Minibinder mutations against an EndoU domain-containing protein

The target is an EndoU domain-containing protein from Bacillota.

Target sequence: LAGVEKADALLVFQKVEYEDVWDLRNAGDLLESGKYSTQISPEMEKKILEGQRKSPVKNEVIGGHSPQINNSNDLFAVEELSVNADGTRNIKFVKDLQDGSISKIKKSTVFPDSWSDSKIIDTIKEVGDSPFISVRGRDGATWHRKIVDGVEVDVIKLGNDVISGYPTGKINAPKPSGF

Starting binder: QMFKGMTFEEFLKTATEYILRPFPYRPPGDDEDDDDYDPYTEEERERFRRPLTPEYILEYLRLFEIFWLRRNQ

This is the structural model for those sequences.
């Protein structure tokens, strides 16, 4: 499959050039990766969606905004606090960590249950491609905010690389720290 | 997996000991550079400095019981 990836990418590129709409899966993957200037690494996708342990010596989780954080997911135990007007939910959760420990409680706002993980990631890229609102002085990060399908979403980038993405839970939420 | 194979009494003992385990305590945002959304109120941040309140222990126990029930079906 790895050796086929180079050949498939080239073939898909040629097919798009000739308006060939067959093999939409490969064409969709190529078009999706080239559609946005904003990039999200696999590690950052995990932080945004599932949450990530801050360091081996801390049981803190950062991120965790996917509606897959629920009591049907074996990694998590979740208490729902409220449902926001935009369909996002405020939750408390603990996460099973890889070393067998359990995280500290994390309070989070998760995207609506109807949003797939792929929709969340695409939305974050879309928001990241919108004009920034402000620039943070300490590192030059840019803050972007946009309403997508009724959900206000914040994205923070360093250059084209996402370093944070989350639903705010309400329209015109306070600005993130340092912006 | 924590709590698997435990009676309820064993779970309560293990869970309580785990919640009370000495751990470097830091409030959210005190030394964070991770740009996470911070949904905590100032009251909640203060509670991270005092994790031993009855309310705090009960928050953990409610969540840990979900793990215990699921892991002992």
């Amino acid at each position: 499959l790895a050796g086929v990836e180079k050949a498939d990418a080239l073939l898909v590129f040629q097919k798009v050039e000739y308006e060939d709409v067959w093999d939409l899966r490969n064409a969709g993957d190529l078009l999706e990766s080239g559609k946005y200037s904003t990039q999200i690494s696999p590690e950052m996708e995990k932080k945004i969606l599932e949450g990530q342990r801050k360091s081996p010596v801390k049981n803190e989780v950062i991120g965790g905004h996917s509606p897959q954080i629920n009591n049907s997911n074996d990694l998590f135990a979740v208490e729902e606090l409220s449902v926001n007007a935009d369909g996002t939910r405020n939750i408390k959760f603990v996460k099973d960590l890889q070393d067998g420990s359990i995280s500290k409680i994390k309070k989070s706002t998760v995207f609506p249950d109807s949003w797939s993980d792929s929709k969340i990631i695409d939305t974050i890229k879309e928001v990241g491609d919108s004009p920034f609102i402000s620039v943070r002085g300490r590192d030059g990060a840019t803050w972007h905010r946009k309403i997508v399908d009724g959900v206000e979403v914040d994205v923070i980038k360093l250059g084209n690389d996402v370093i944070s993405g989350y639903p705010t839970g309400k329209i015109n939420a306070p600005k993130p720290s340092g912006f | 997996q924590m709590f698997k194979g435990m009676t309820f009494e064993e779970f309560l003992k293990t869970a309580t000991e785990y919640i009370l385990r000495p751990f470097p305590y830091r409030p959210p945002g005190d030394d964070e550079d991770d740009d996470d959304y911070d949904p905590y109120t100032e009251e909640e941040r203060e509670r991270f400095r005092r994790p031993l309140t009855p309310e705090y222990i009960l928050e953990y126990l409610r969540l840990f019981e979900i793990f215990w029930l699921r892991r002992n079906q």

Nothing here is measured in a lab: both the structures and the effect of each mutation are computed predictions.

Step 1. P22R replaces a proline in the binder's helix 1 that has no consistent contact with the target. The mutant is a better predicted binder and becomes the template, the design on which further mutations are made. R22 hydrogen-bonds to target N59, despite lying near the positive R53. The pose shifts: binder D36 gains a salt bridge to target R136, while binder D31 loses one to K54. Removing proline's backbone constraint may matter more than the new hydrogen bond.

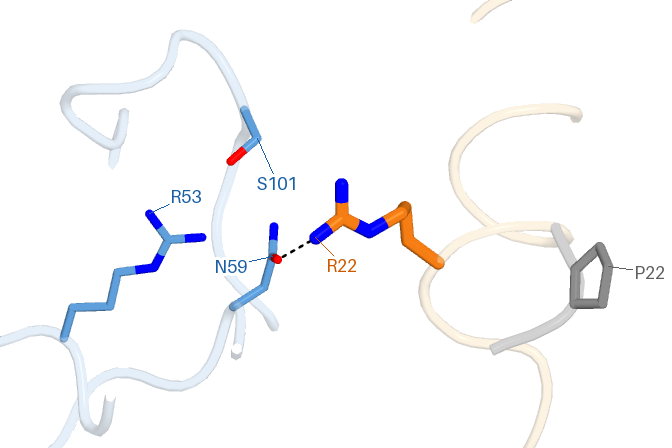
P22R near target R53, N59 and S101, with the old binder overlaid on the new pose, the old side chain gray, the new one orange and target residues blue. The close-ups each come from a single predicted structure, whose polar contacts are dashed; the text goes by what most predictions agree on, which may be fewer bonds.

Step 2. M2L and T7S alter the binder's N-terminal loop, where M2 rests against target I102 and T7 makes no lasting contact. Predicted affinity is about the same, and neither is kept. L2 still touches I102 and S7 stays off the target, as might be expected of such conservative swaps.

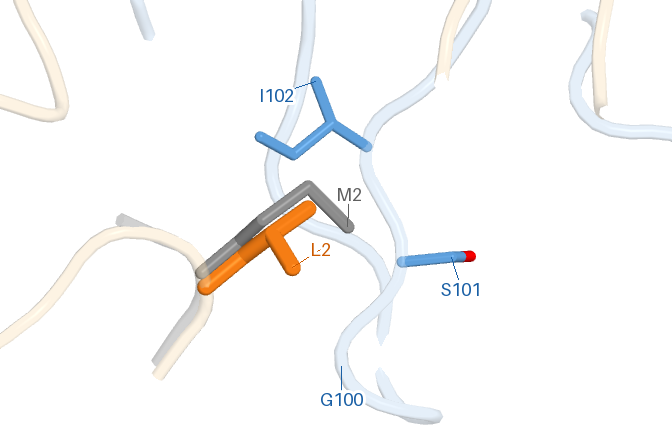
M2L beside target G100, S101 and I102.

Step 3. E59A removes a glutamate in the binder's helix 3 that forms a salt bridge with target K92. The design comes out level in the prediction, so the template stands. A59 only grazes target I105. The lost bridge appears to contribute little, as is common when water competes for charged groups.

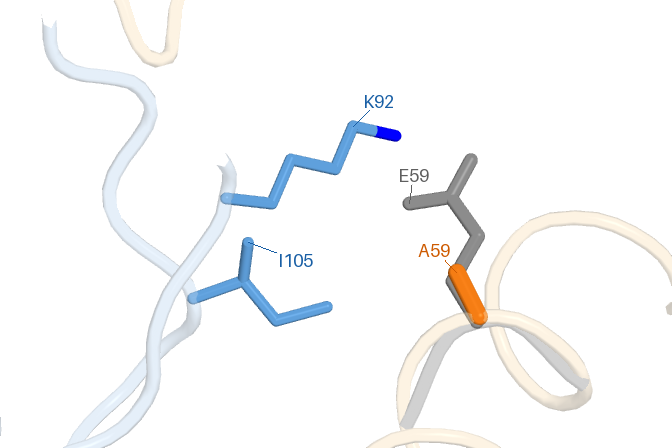
E59A with target K92 and I105.

Step 4. F64Y and R70Y both fall in helix 3. F64 lies against target V94 and I102, while R70 leans on D74 and hydrogen-bonds to the backbone of N71, D74 and F76. Predicted affinity is far lower, and the pair is dropped. Y64 keeps both neighbors, whereas Y70 touches D74 without the hydrogen bonds. The added hydroxyl at 64 may suit its nonpolar surroundings poorly, but this step cannot separate the two mutations.

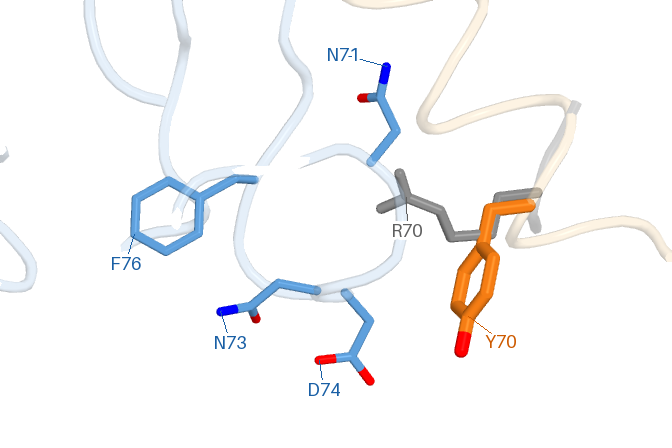
R70Y among target N71, N73, D74 and F76.

Step 5. E59S puts a small polar residue in place of the glutamate paired with target K92. It ranks about even with the template and is not adopted. S59 makes only slight contact with K92 and I105. Together with the alanine result, this suggests that the position needs neither charge nor length.

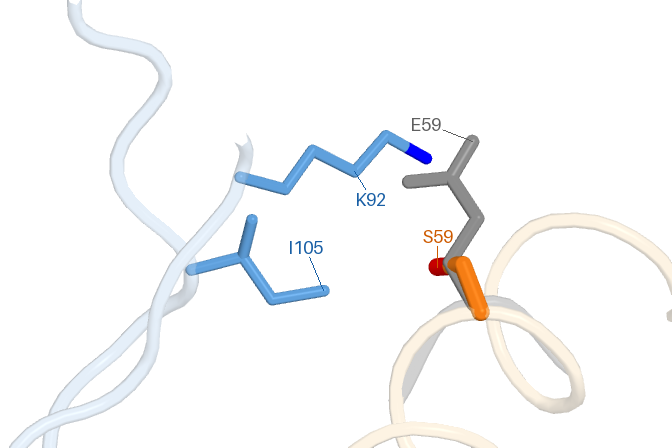
E59S with target K92 and I105.

Step 6. F23K and D38E change the loop after helix 1. F23 packs against target N59, S103 and K104, and D38 just brushes K54. This design is a poorer predicted binder, and the template is retained. K23 has no stable contact, E38 only skims target K107, and the pose moves, breaking the hydrogen bonds from binder Y18 and R22 to N59. Trading an aromatic ring for a positive charge near K104 is the likelier cause, though it is not tested alone.

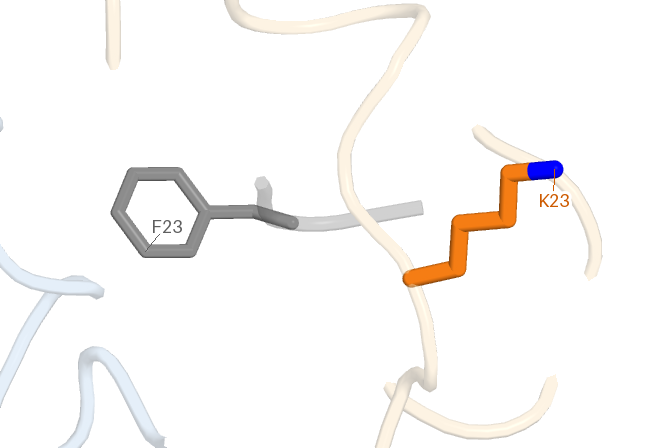
F23K, with the old binder overlaid on the new pose and no target residue near enough to draw.

Step 7. R22N and R70K replace the helix 1 arginine bonded to target N59 and the helix 3 arginine bonded to the backbone of N71, D74 and F76. The prediction shows no real difference, and neither carries forward. N22 hardly reaches N59, while K70 bonds to the backbone of N71, N73 and F76. Lysine's amine can apparently serve this stretch of backbone too, and the bond from position 22 looks dispensable.

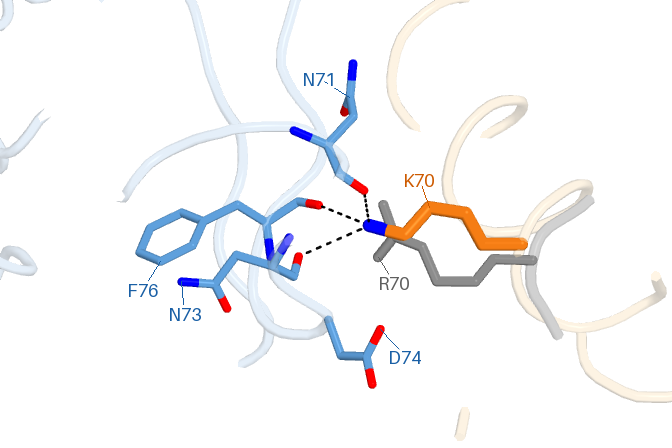
R70K among target N71, N73, D74 and F76.

Step 8. Y18F strips the hydroxyl from a helix 1 tyrosine that hydrogen-bonds to target N59 and the backbone of I102. Predicted affinity holds steady, and the template keeps its tyrosine. F18 lies against I102 instead. Either the bonds are worth little or the nonpolar contact makes up for them.

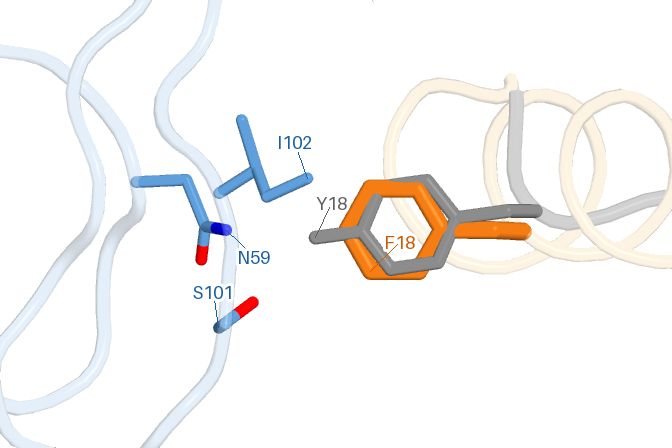
Y18F near target N59, S101 and I102.

Step 9. D34G changes a residue of the binder's acidic loop that has no regular target partner, and I66L changes a helix 3 residue touching target N71 and A77. The pair ranks alongside the template and is set aside. G34 stays clear of the target, L66 retains only A77, and binder R70 loses its hold on D74. The exact shape of the aliphatic side chain at 66 seems unimportant.

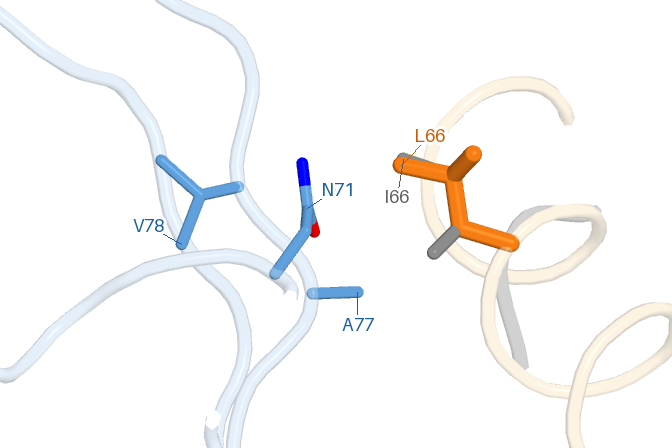
I66L next to target N71, A77 and V78.

Step 10. F64Q exchanges the helix 3 ring that sits on target V94 and I102 for a polar amide. The mutant comes out far behind in the prediction and is discarded. Q64 touches I102 but not V94, the pose shifts, and binder M2 and F3 come away from I102. With no second mutation involved, this points to F64 as a hydrophobic anchor, and makes F64Y the stronger suspect in step 4.

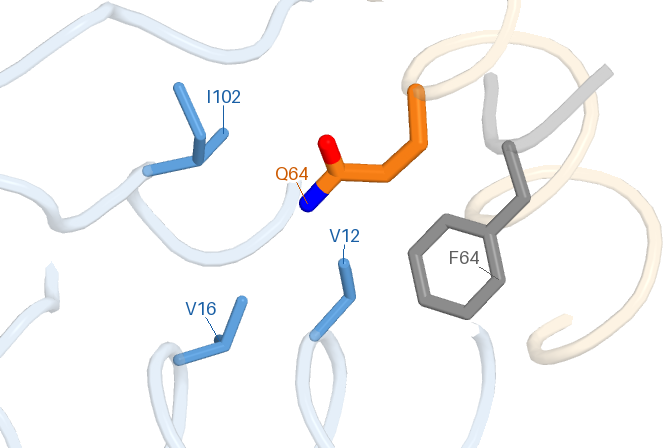
F64Q with target V12, V16 and I102, the old binder overlaid on the new pose.

Step 11. M2G and F64V shrink two binder side chains that meet target I102, with F64 also covering V94. The design ranks worse in the prediction, and neither mutation is kept. G2 loses touch with the target, and V64 reaches I102 but not V94. Binder Y60 also loses its bond to the I105 backbone, and L63 leaves A77. Valine is probably too small for the site, although the missing methionine may share the blame.

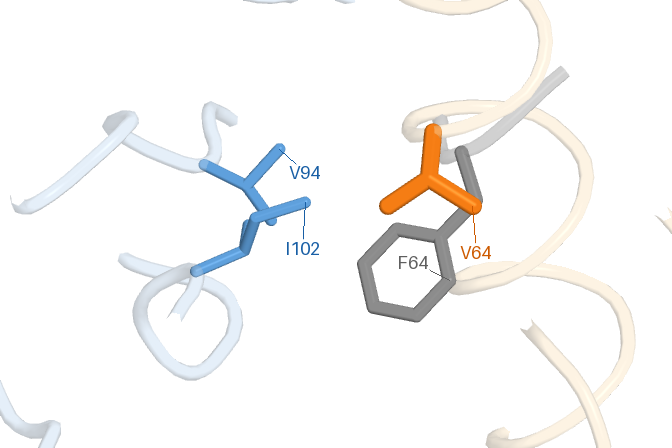
F64V with target V94 and I102.

Step 12. R22K keeps the positive charge at the helix 1 position that bonds to target N59 and lies near R53. Predicted affinity is essentially unchanged, so R22 stays. K22 makes only faint contact with N59. Since lysine and asparagine both hold up without the hydrogen bond, the gain in step 1 more likely comes from losing proline.

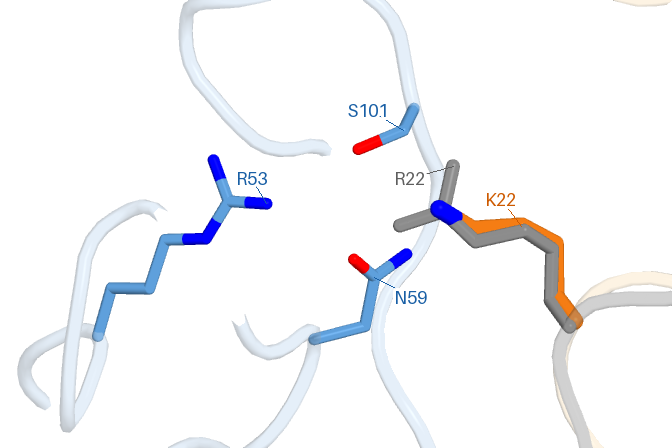
R22K near target R53, N59 and S101.

Step 13. R70K, now alone, replaces the arginine that rests on target D74 and bonds to the backbone of N71, D74 and F76. It ties with the template in the prediction and is not taken up. K70 again bonds to the backbone of N71, N73 and F76. This suggests that step 7 does not hide two opposing effects.

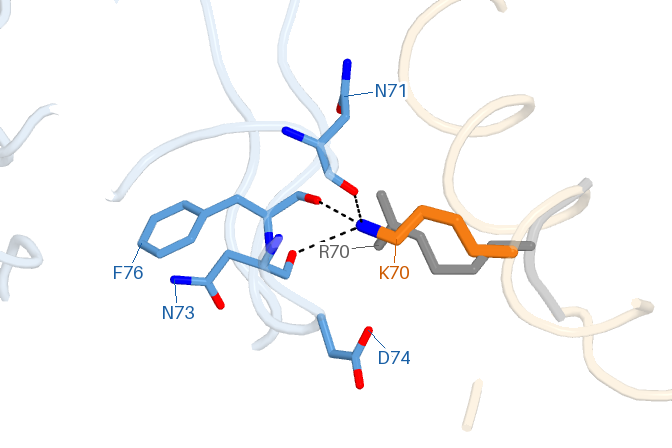
The single mutation R70K with target N71, N73, D74 and F76.

Step 14. R70F sets an aromatic ring at the same helix 3 position, in place of the arginine bonded to the target backbone around D74. The design is a comparable predicted binder, and the template remains. F70 scarcely touches N71 and cannot make those hydrogen bonds, so they appear optional. Tolerance of a ring here further implicates F64Y in step 4.

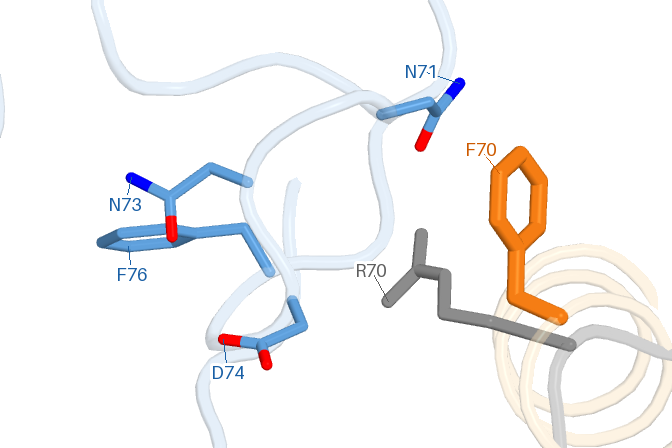
R70F among target N71, N73, D74 and F76.

Step 15. P27Y replaces a loop proline that packs against target K104, and L58E replaces a helix 3 leucine with no persistent target contact. Predicted affinity is higher, and both mutations enter the template. Y27 only grazes K104 and E58 stays off the target, so their own contacts do not explain the gain. Elsewhere, binder D30 forms a salt bridge with K104, Y37 meets G178 and Y56 meets I105. A freer loop or extra negative charge facing a lysine-rich surface could be responsible, but neither mutation is isolated.

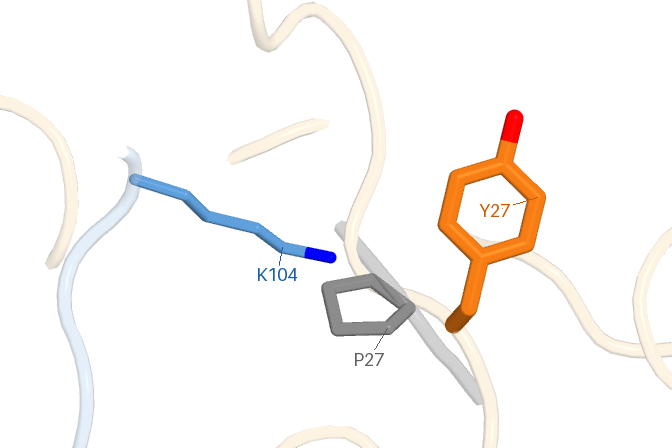
P27Y beside target K104.

Step 16. M2R changes the N-terminal loop residue lying on target S101 and I102. R70M removes the helix 3 arginine's backbone hydrogen bonds and its present salt bridge to D74. The pair comes out even in the prediction and is left out. R2 still touches I102 and bonds to the G100 backbone, while M70 rests on N71. Arginine's long aliphatic stem may stand in for methionine at 2, and position 70 again seems permissive.

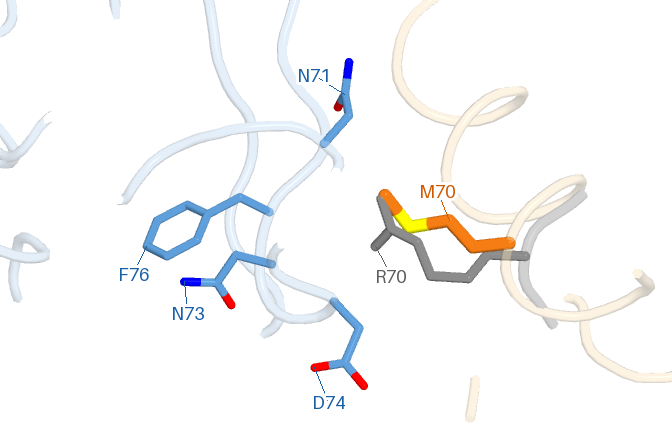
R70M with target N71, N73, D74 and F76.

Step 17. D33Y and D35E lie in the acidic loop. D33 forms a salt bridge with target K106, and D35 touches K47 and I62 and bonds to the G63 backbone. Predicted affinity hardly moves, and the template is unchanged. Y33 has no settled contact, while E35 keeps the G63 bond and forms a salt bridge with K47. One bridge may offset the other, or neither may count for much.

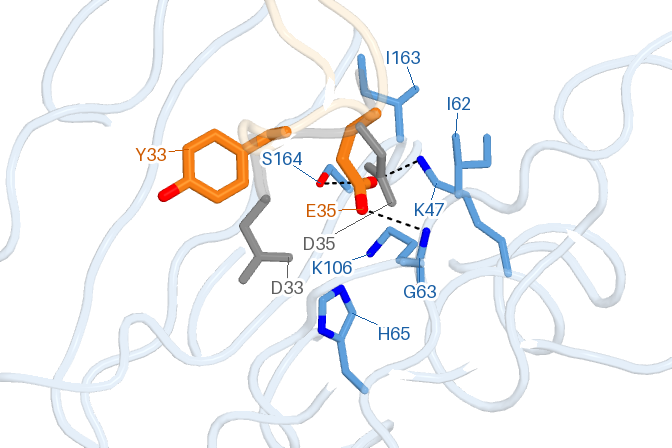
D35E and D33Y with target residues including K47, I62, G63 and K106.

The best design is the template from step 15, carrying P22R, P27Y and L58E. It is a far better predicted binder than the start, and its interface is modelled with confidence.

Final binder: QMFKGMTFEEFLKTATEYILRRFPYRYPGDDEDDDDYDPYTEEERERFRRPLTPEYIEEYLRLFEIFWLRRNQ

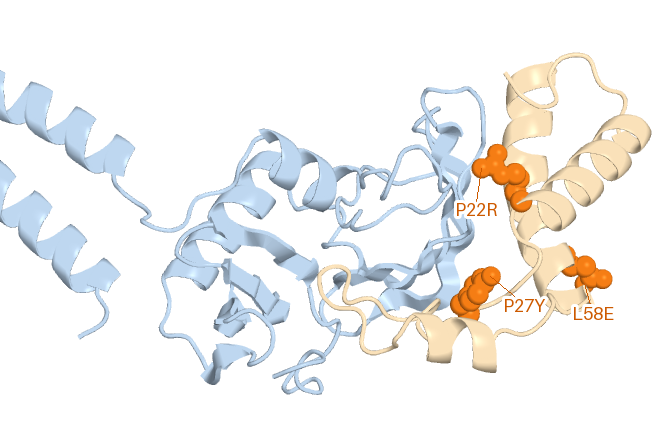
The final complex, with the target pale blue, the binder pale orange and side chains that differ from the start shown as orange spheres.

The predictions favor a binder that covers the target's hydrophobic patch around A77, V94, I102 and I105 with helix 3. The clearest requirement is phenylalanine at binder position 64, over V94 and I102: every design with a polar, smaller or hydroxyl-bearing replacement falls behind, though only glutamine is tested alone. Binder Y60, L63 and F67 complete this face, and their packing argues for large nonpolar or aromatic side chains, although none is mutated. F23, against target N59, S103 and K104, also looks worth keeping aromatic, with lysine best avoided.

Around that core, the modelled interface sets binder D30, D33 and D36 against target K104, K106 and R136. The favored designs lack proline at 22 and, in a change paired with glutamate at 58, at 27. The polar contacts of binder positions 18, 22, 59 and 70 can each be lost with little predicted cost, so these positions offer room for variation as long as the hydrophobic core stays intact.